A phenylalanine, flanked by an aspartate and an arginine, marked one end of the binding site on this target, a bacterial HTH hxlR-type domain-containing protein. From that aromatic ring, the site ran along helices rich in valine and alanine to a cluster of leucines beside short strands.

The target sequence was: MLTQTLRSLERDGLIRRDVYPTVPPRVEYGLTPLGVDVGRLTNTVAEWAVENVDQIFAARSAFDEKAAEAVQLL

The starting design, a minibinder of 73 residues, was: SAELEAKKRELESLISQLKEIIRMYRRLMRRLRREGNEAKIEIAEEIFGPAAILKILEIEAVKEEIERLEAAQ

Here is the predicted structure of the unmutated complex.
């Protein structure tokens, strides 16, 4: 999960990954300017998630059910 | 200097923000683990993981800037 989260943040341009050729290799992460901007929002999004995880789960379940249904019809 | 003191206050604010994220996460995860719903746990981790990582990196960046400012004095 941590590795996937870091890759996703890098893919979205919010962090950068710097690899230094030491022994052993050293990997460092830093924020991009876009990552700094989104930092203003992280606590608000976390608070929103606490309030809405049940609703997000219900929405995902409904979506996944429809997607599975559509595959059967093809 | 004024710049250094402003950065120290920024660091304190960021640390407080990280503590708030962790507190919210722990409270939510206690509930979700009691319910035994792994899909909800995954949703929570998808949101809280990035939030915590970004805040930690903000803190590290400000710490490095403070170190540079102190060395310049």
């Amino acid at each position: 999960m941590l590795t996937q989260t870091l890759r996703s943040l890098e893919r979205d341009g919010l962090i950068r990954r710097d690899v230094y050729p030491t022994v052993p290799p050293r990997v460092e992460y830093g924020l991009t300017p876009l990552g700094v901007d989104v930092g203003r929002l992280t606590n608000t999004v976390a608070e929103w998630a606490v309030e809405n995880v049940d609703q997000i789960f219900a929405a995902r379940s409904a979506f996944d059910e429809k997607a599975a249904e559509a595959v059967q019809l093809l | 200097s004024a710049e250094l003191e402003a950065k120290k206050r920024e660091l304190e604010s960021l640390i407080s923000q990280l503590k708030e994220i962790i507190r919210m996460y722990r409270r939510l995860m206690r509930r979700l683990r009691r319910e035994g719903n792994e899909a909800k746990i995954e949703i929570a981790e998808e949101i809280f993981g990035p939030a915590a990582i970004l805040k930690i990196l903000e803190i590290e960046a400000v710490k490095e800037e403070i170190e540079r400012l102190e060395a310049a004095q």

Every structure and outcome described here was computed, and none was measured in an experiment.

The binder met the target with two helices. Helix 1 followed the target from Asn43 to Asp54, while helix 2 stretched from target Phe57 and Arg60 to the hydrophobic patch around target Leu9, Ile15 and Leu31. A script chose the mutations, and each trial applied them to the best design so far, called the incumbent.

Trial 1 changed binder Asn37 to Met and Lys55 to Ala. With both in place, binding was expected to decrease sharply relative to the incumbent. Asn37, in the loop between the helices, had rested against target Phe57, and Lys55, on helix 2, had made hydrogen bonds to target Thr42 and the backbone of Gly39. The variant could not be placed reliably on the target, so its contacts were unknown. An alanine side chain cannot make those bonds, which offered one explanation, but the two mutations were not tested separately.

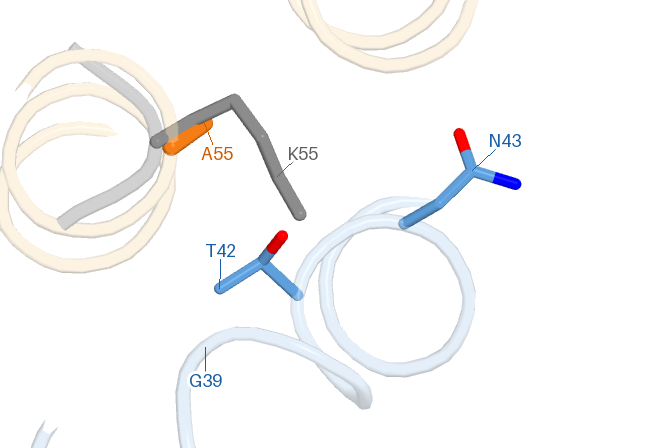
Binder Lys55 to Ala is shown with target Gly39, Thr42 and Asn43, with the old side chain in gray, the new one in orange and the target's residues in blue. In every panel, a dashed line is a polar contact in that particular model; the description keeps to bonds found in a majority of the models.

Trial 2 changed binder Arg31 to Tyr on helix 1. Provided this mutation was present, the binder's hold on the target was predicted to loosen. Arg31 had formed a salt bridge with target Asp54, and no trustworthy arrangement of the complex emerged with tyrosine. Tyrosine can donate a hydrogen bond but carries no positive charge, so the loss of charge pairing was a plausible cause.

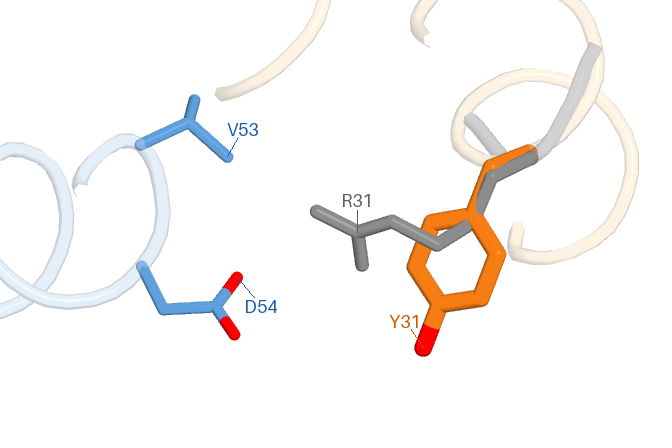
Binder Arg31 to Tyr is shown beside target Val53 and Asp54.

Trial 3 changed binder Lys40 to Thr, near the start of helix 2. In the prediction, this made the design a far looser binder than the incumbent. Lys40 had lain against target Asp54 and Phe57 while forming a salt bridge with the aspartate. Lysine suits such a place because its hydrocarbon stem can cover a ring while its charged tip reaches an acid. The variant's position on the target was uncertain, but short, neutral threonine probably could do neither job.

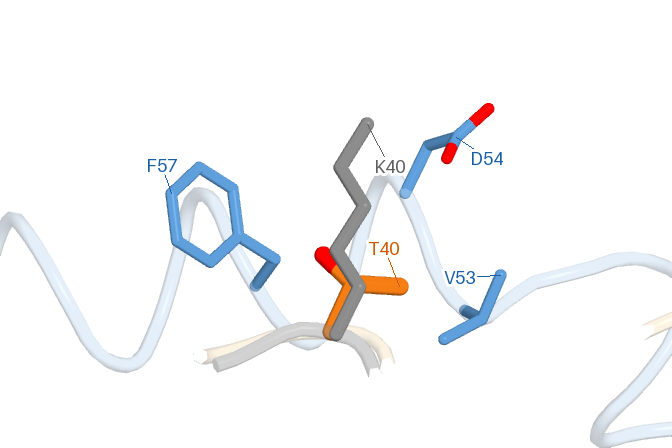
Binder Lys40 to Thr is shown with target Val53, Asp54 and Phe57, the variant laid onto the earlier design's pose.

Trial 4 changed binder Lys40 to Glu and Ile47 to Gln, both on helix 2. The pair was computed to be a strongly affinity-reducing change. No dependable complex resulted, leaving only the old contacts to reason from. Glutamate put a negative charge where lysine had paired with target Asp54, and glutamine put a polar amide where isoleucine had covered target Val45 and Ala49. Either could have hurt, although the previous trial had shown that replacing Lys40 alone could be costly.

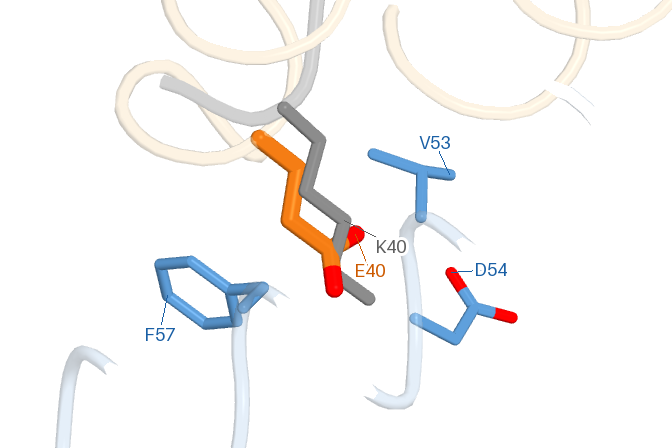
Binder Lys40 to Glu is shown near target Val53, Asp54 and Phe57.

Trial 5 changed binder Leu57 to Val, farther along helix 2. Binding was expected to fall steeply relative to the incumbent. Leu57 had nestled against Ile15, Tyr29 and Leu31 on the target's strands, whereas the valine variant found no well-defined placement. Valine is also hydrophobic, but it is shorter, branches next to the backbone and is less comfortable in a helix. The result suggested that this patch needed reach and shape as well as a nonpolar surface.

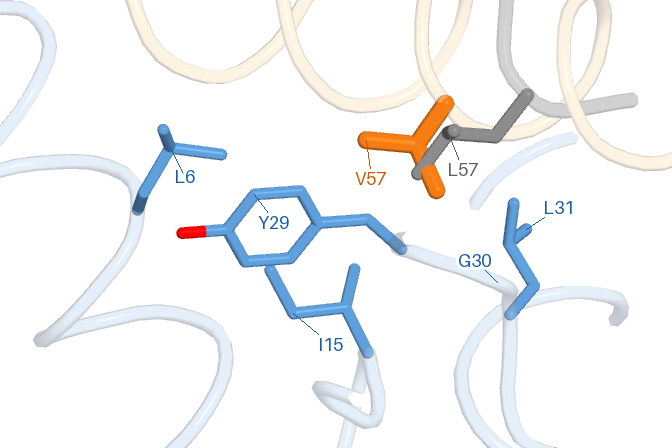
Binder Leu57 to Val is shown among target Leu6, Ile15, Tyr29, Gly30 and Leu31.

Trial 6 changed binder Ile21 to Ala and Ile53 to Phe. With these present, the binder's modelled hold loosened greatly. Ile21, on helix 1, had leaned on target Asn43, and Ile53, on helix 2, had fitted among target Leu2, Thr5, Leu6 and Leu9. The new complex was too uncertain to read. Alanine may have left a gap, or the rigid phenyl ring may have crowded a space suited to isoleucine, and the trial could not distinguish these possibilities.

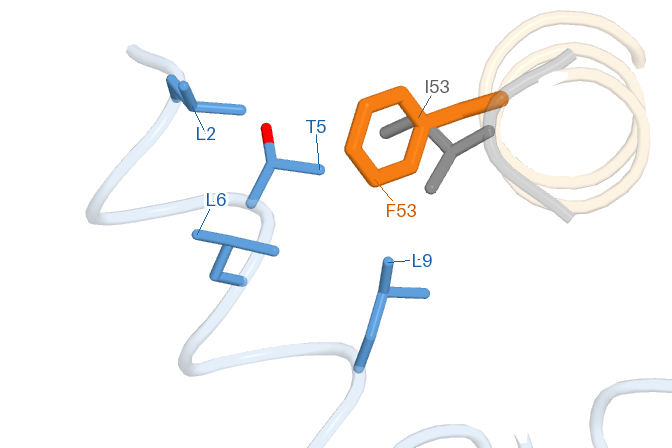
Binder Ile53 to Phe is shown with target Leu2, Thr5, Leu6 and Leu9.

Trial 7 changed binder Ala44 to Gln on helix 2. This was predicted to make a much looser binder. Ala44 had only grazed target Val53, yet the glutamine variant had no credible docked position. So light a contact did not explain the loss, though there may have been little room for a larger side chain. The starting design remained the incumbent.

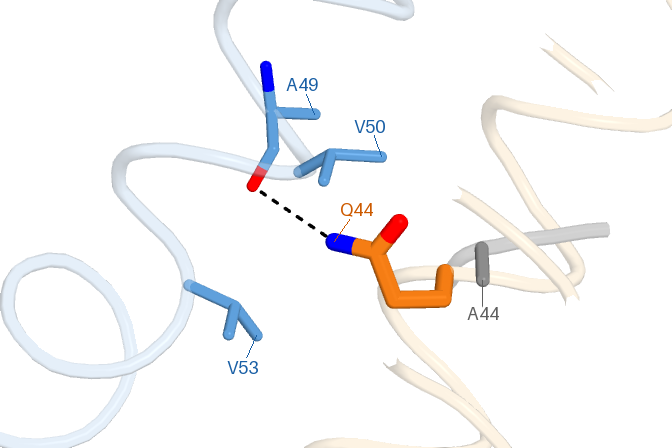
Binder Ala44 to Gln is shown near target Ala49, Val50 and Val53.

Trial 8 changed binder Glu20 to Asp and Met24 to Leu, both on helix 1. Together they were computed to be an affinity-enhancing change, and both were carried forward in a new incumbent. Glu20 had made a hydrogen bond to target Asn43, which the shorter aspartate scarcely reached. Leu24 covered target Ala46, Glu47 and Val50, just as methionine had. Elsewhere, binder Ile47 lost contact with target Val45, and binder Phe48 with target Val50. These contacts did not account for the gain. Leucine might have filled the same space with less flexibility to give up, but neither mutation could be credited alone.

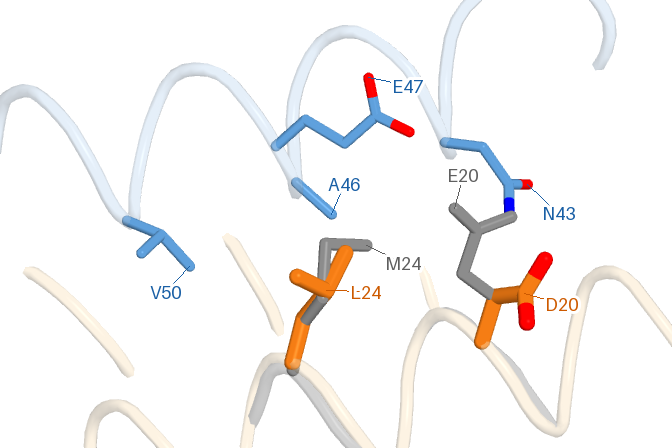
Binder Met24 to Leu and Glu20 to Asp are shown with target Asn43, Ala46, Glu47 and Val50.

Trial 9 changed binder Ala44 to Val and Ile47 to Leu on helix 2. Binding was expected to decrease greatly relative to the new incumbent. Ala44 had brushed target Val53 and Ile47 had sat against target Ala49, but the variant's contacts could not be established. Crowding at position 44 would fit both this result and the earlier one with glutamine, although the altered branching at position 47 could also have contributed.

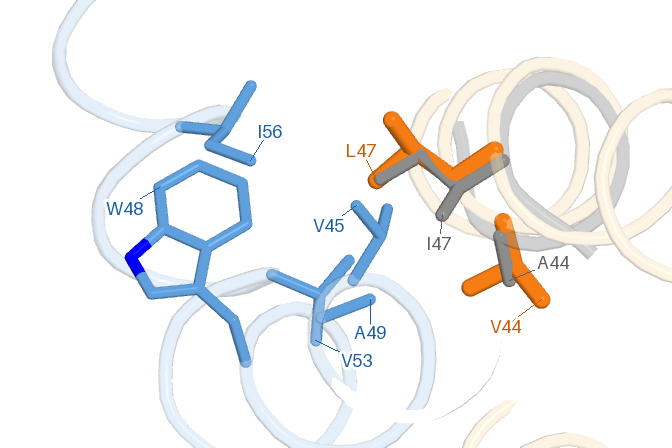
Binder Ile47 to Leu and Ala44 to Val are shown with target Val45, Trp48, Ala49, Val53 and Ile56.

Trial 10 changed binder Pro50 to Gln within helix 2. With glutamine there, the binder's hold was predicted to loosen severely. The proline ring had pressed against target Thr5 and Leu9, and without it no convincing complex appeared. Proline is usually avoided inside helices because it interrupts their backbone hydrogen bonds. Here it may have supplied a compact nonpolar surface, or a bend that helped the helix follow the target.

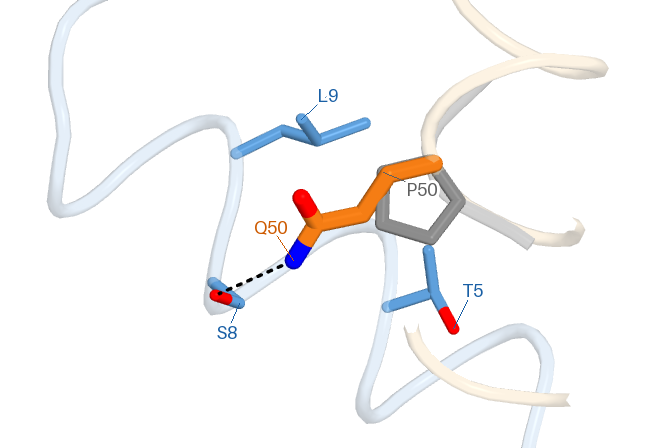
Binder Pro50 to Gln is shown beside target Thr5, Ser8 and Leu9.

Trial 11 changed binder Gln17 to Arg on helix 1. As modelled, this made the binder neither appreciably tighter nor looser, and the incumbent kept its glutamine. Gln17 had touched target Asn43 and shared a backbone hydrogen bond with it. Arginine preserved those interactions and added hydrogen bonds to Asn43 and the backbone of target Arg40. The additions may have brought little because polar groups near a surface already bond well with water, and holding a long side chain still has a cost.

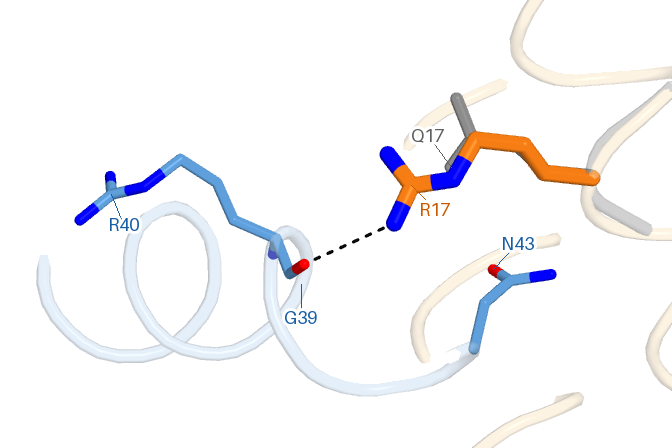
Binder Gln17 to Arg is shown with target Gly39, Arg40 and Asn43.

Trial 12 changed binder Ile21 to Thr on helix 1 and Leu57 to Met on helix 2. The combination was computed to reduce affinity by a wide margin. Ile21 had contacted target Asn43, and Leu57 had met target Ile15, Tyr29 and Leu31; where their replacements sat remained unresolved. Both positions had now fared poorly with two different substitutes. A preference for leucine's shape at position 57 would fit, but only the valine mutation had been tested alone.

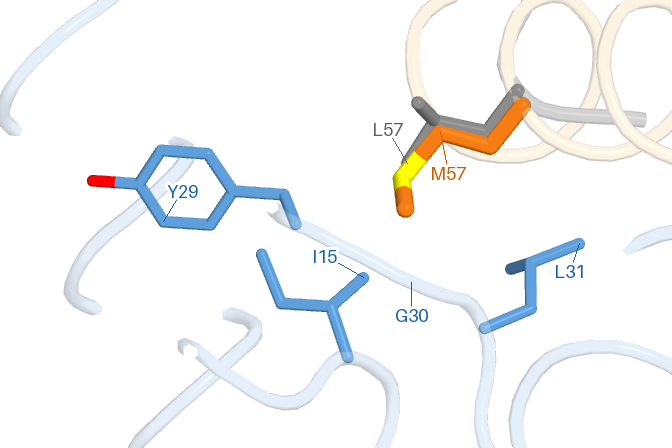
Binder Leu57 to Met is shown against target Ile15, Tyr29, Gly30 and Leu31.

Trial 13 changed binder Glu58 to Leu on helix 2. Binding was expected to decrease relative to the incumbent. Glutamate had touched target Leu31 and Gly39, whereas leucine kept only Leu31. Binder Leu14, Ile21 and Phe48 gained contacts with target Leu31, Ala46 and Ala49, respectively. However, binder Pro50 came away from target Thr5, and binder Ile53 from target Leu2 and Thr5. The added hydrophobic side chain seemed to have shifted the binder at the expense of its fit against the target's first helix.

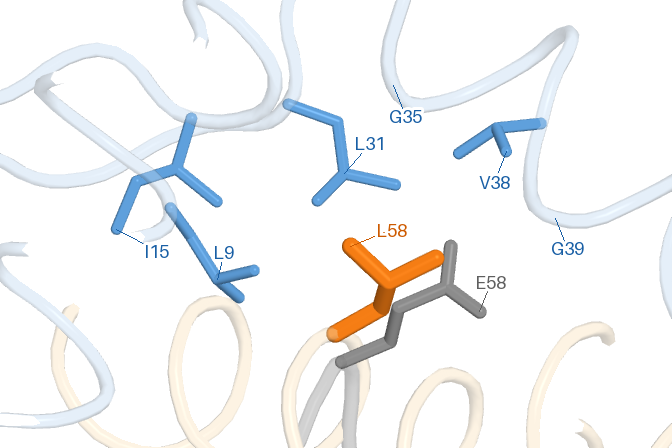
Binder Glu58 to Leu is shown with target Leu9, Ile15, Leu31, Gly35, Val38 and Gly39, the old binder laid onto the new pose.

Trial 14 changed binder Ala51 to Leu, midway along helix 2. Provided leucine was present, the binder's hold was predicted to tighten, and this variant became the incumbent. Alanine had reached only target Thr42, while leucine extended across Thr42, Val45 and Ala46. Binder Phe48 also gained contact with target Ala49, although binder Glu58 lost target Gly39. The likely benefit was that leucine filled spare room over a largely nonpolar stretch of helix and shielded it from water.

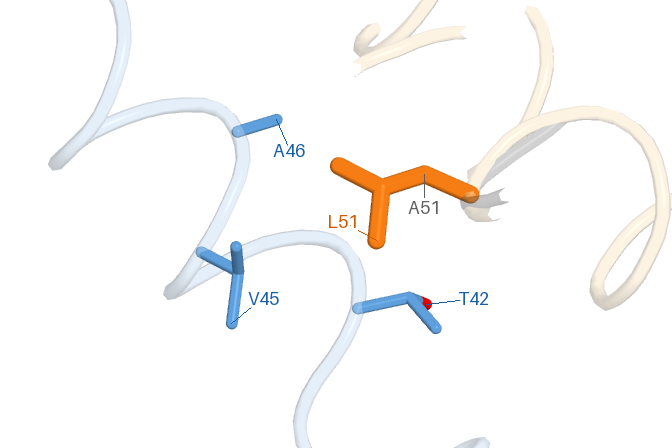
Binder Ala51 to Leu is shown with target Thr42, Val45 and Ala46.

Trial 15 changed binder Glu46 to Arg on helix 2. By prediction, this made a looser binder than the incumbent. Glu46 had formed a salt bridge with target Arg60, and the mutation left two positive charges close together. Binder Glu42 took up a salt bridge with Arg60 instead, but that apparently did not make up for the repulsion and the loss of the original pairing.

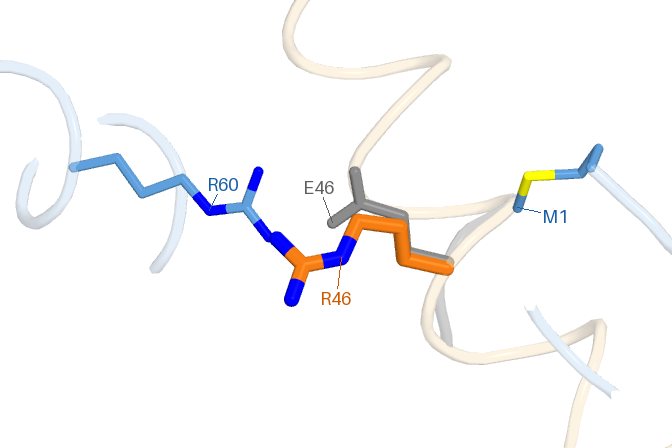
Binder Glu46 to Arg is shown near target Met1 and Arg60.

Trial 16 changed binder Ile53 to Val and Leu54 to Gln, neighbours on helix 2. This was computed to be a heavily affinity-reducing change. Ile53 had lain among target Leu2, Thr5, Leu6 and Leu9, and Leu54 had spanned target Leu9 and Thr42. The variant gave no reliable binding geometry. Shortening one side chain and making the other polar probably eroded this hydrophobic cluster, though the share due to each was unknown.

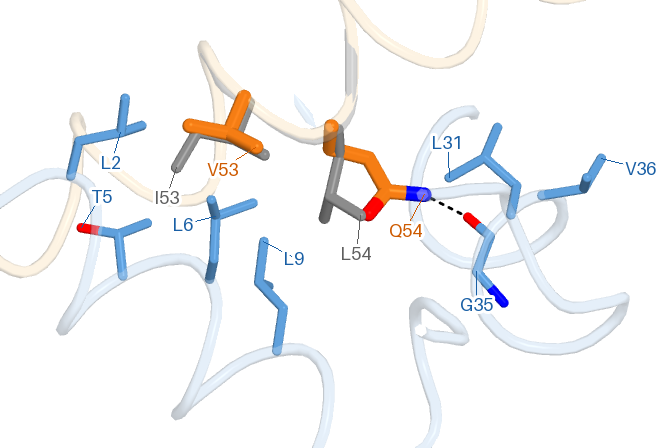
Binder Leu54 to Gln and Ile53 to Val are shown with target Leu2, Thr5, Leu6, Leu9, Leu31, Gly35 and Val36.

Trial 17 changed binder Ile43 to Val on helix 2. Binding was expected to weaken relative to the incumbent. Valine still met target Val53, Ile56, Phe57 and Arg60, as isoleucine had, but binder Lys40 no longer lay snugly against target Asp54. Being one carbon smaller, valine may have filled the same hollow less completely, a difference that the names of its neighbours would not reveal.

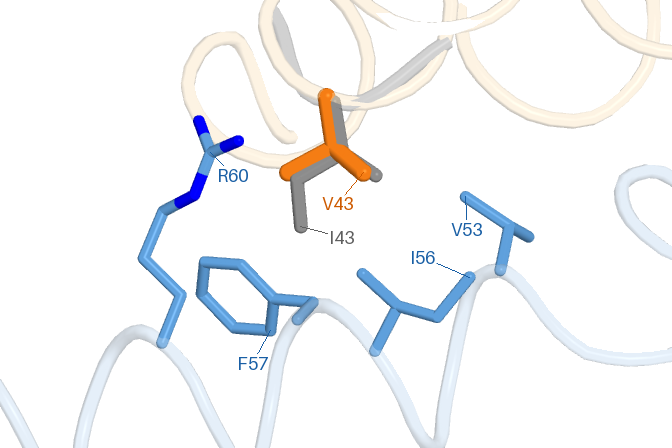
Binder Ile43 to Val is shown among target Val53, Ile56, Phe57 and Arg60.

Trial 18 changed binder Ile21 to Gln on helix 1 and Lys40 to Ser on helix 2. With both present, the binder's hold was predicted to loosen greatly. Gln21 stayed against target Asn43 and added hydrogen bonds to it and to Thr42, while binder Glu58 regained target Gly39. Ser40, however, hardly reached target Val53, Asp54 and Phe57, which lysine had covered, and the salt bridge to Asp54 disappeared. Given the earlier result with threonine, losing Lys40 was the likelier cause, although Gln21 could not be cleared.

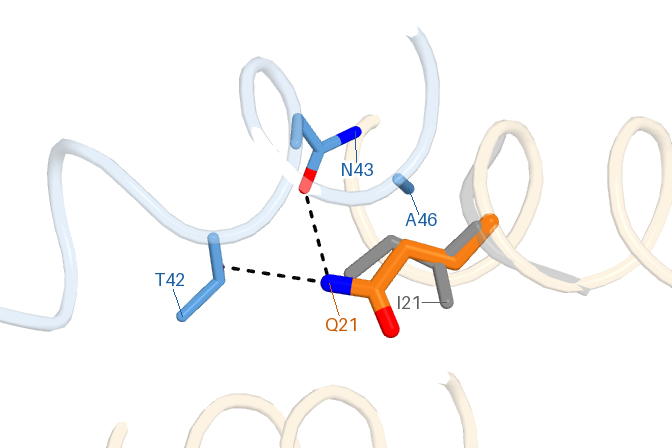
Binder Ile21 to Gln is shown beside target Thr42, Asn43 and Ala46.

The best design overall was the incumbent from trial 14, which carried Glu20 to Asp, Met24 to Leu and Ala51 to Leu. It was predicted to bind far better than the starting design, and its interface was modelled with confidence.

Its sequence was: SAELEAKKRELESLISQLKDIIRLYRRLMRRLRREGNEAKIEIAEEIFGPLAILKILEIEAVKEEIERLEAAQ

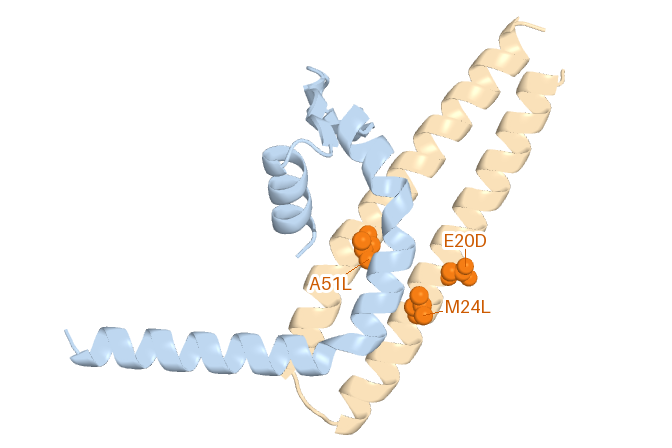
The whole final complex is shown with the target in pale blue, the binder in pale orange and the side chains that differ from the start as orange spheres.

Taken together, the predictions favored a closely fitted hydrophobic face on binder helix 2. Single mutations supported isoleucine at position 43 beside target Phe57, proline at 50 against target Thr5 and Leu9, leucine at 51 over target Thr42, Val45 and Ala46, and leucine at 57 on the target's strands. Binder Ile47, Ile53 and Leu54 extended that face, with Lys55 supplying hydrogen bonds and Ile21 and Leu24 contributing from helix 1, although the evidence for these, as for Asp20, came only from paired mutations.

Around that face, the predictions favored complementary charges: binder Arg31 and especially Lys40 near target Asp54, and binder Glu46 near target Arg60. Extra hydrogen bonds from binder position 17 brought no clear benefit. They disfavored removing or reversing those charges, shortening the well-fitted hydrophobic side chains or making them polar, enlarging binder Ala44, and replacing binder Glu58 with leucine. Added bulk was favored at binder position 51, where a larger nonpolar side chain could reach more of the target's helix while leaving the rest of the interface largely in place.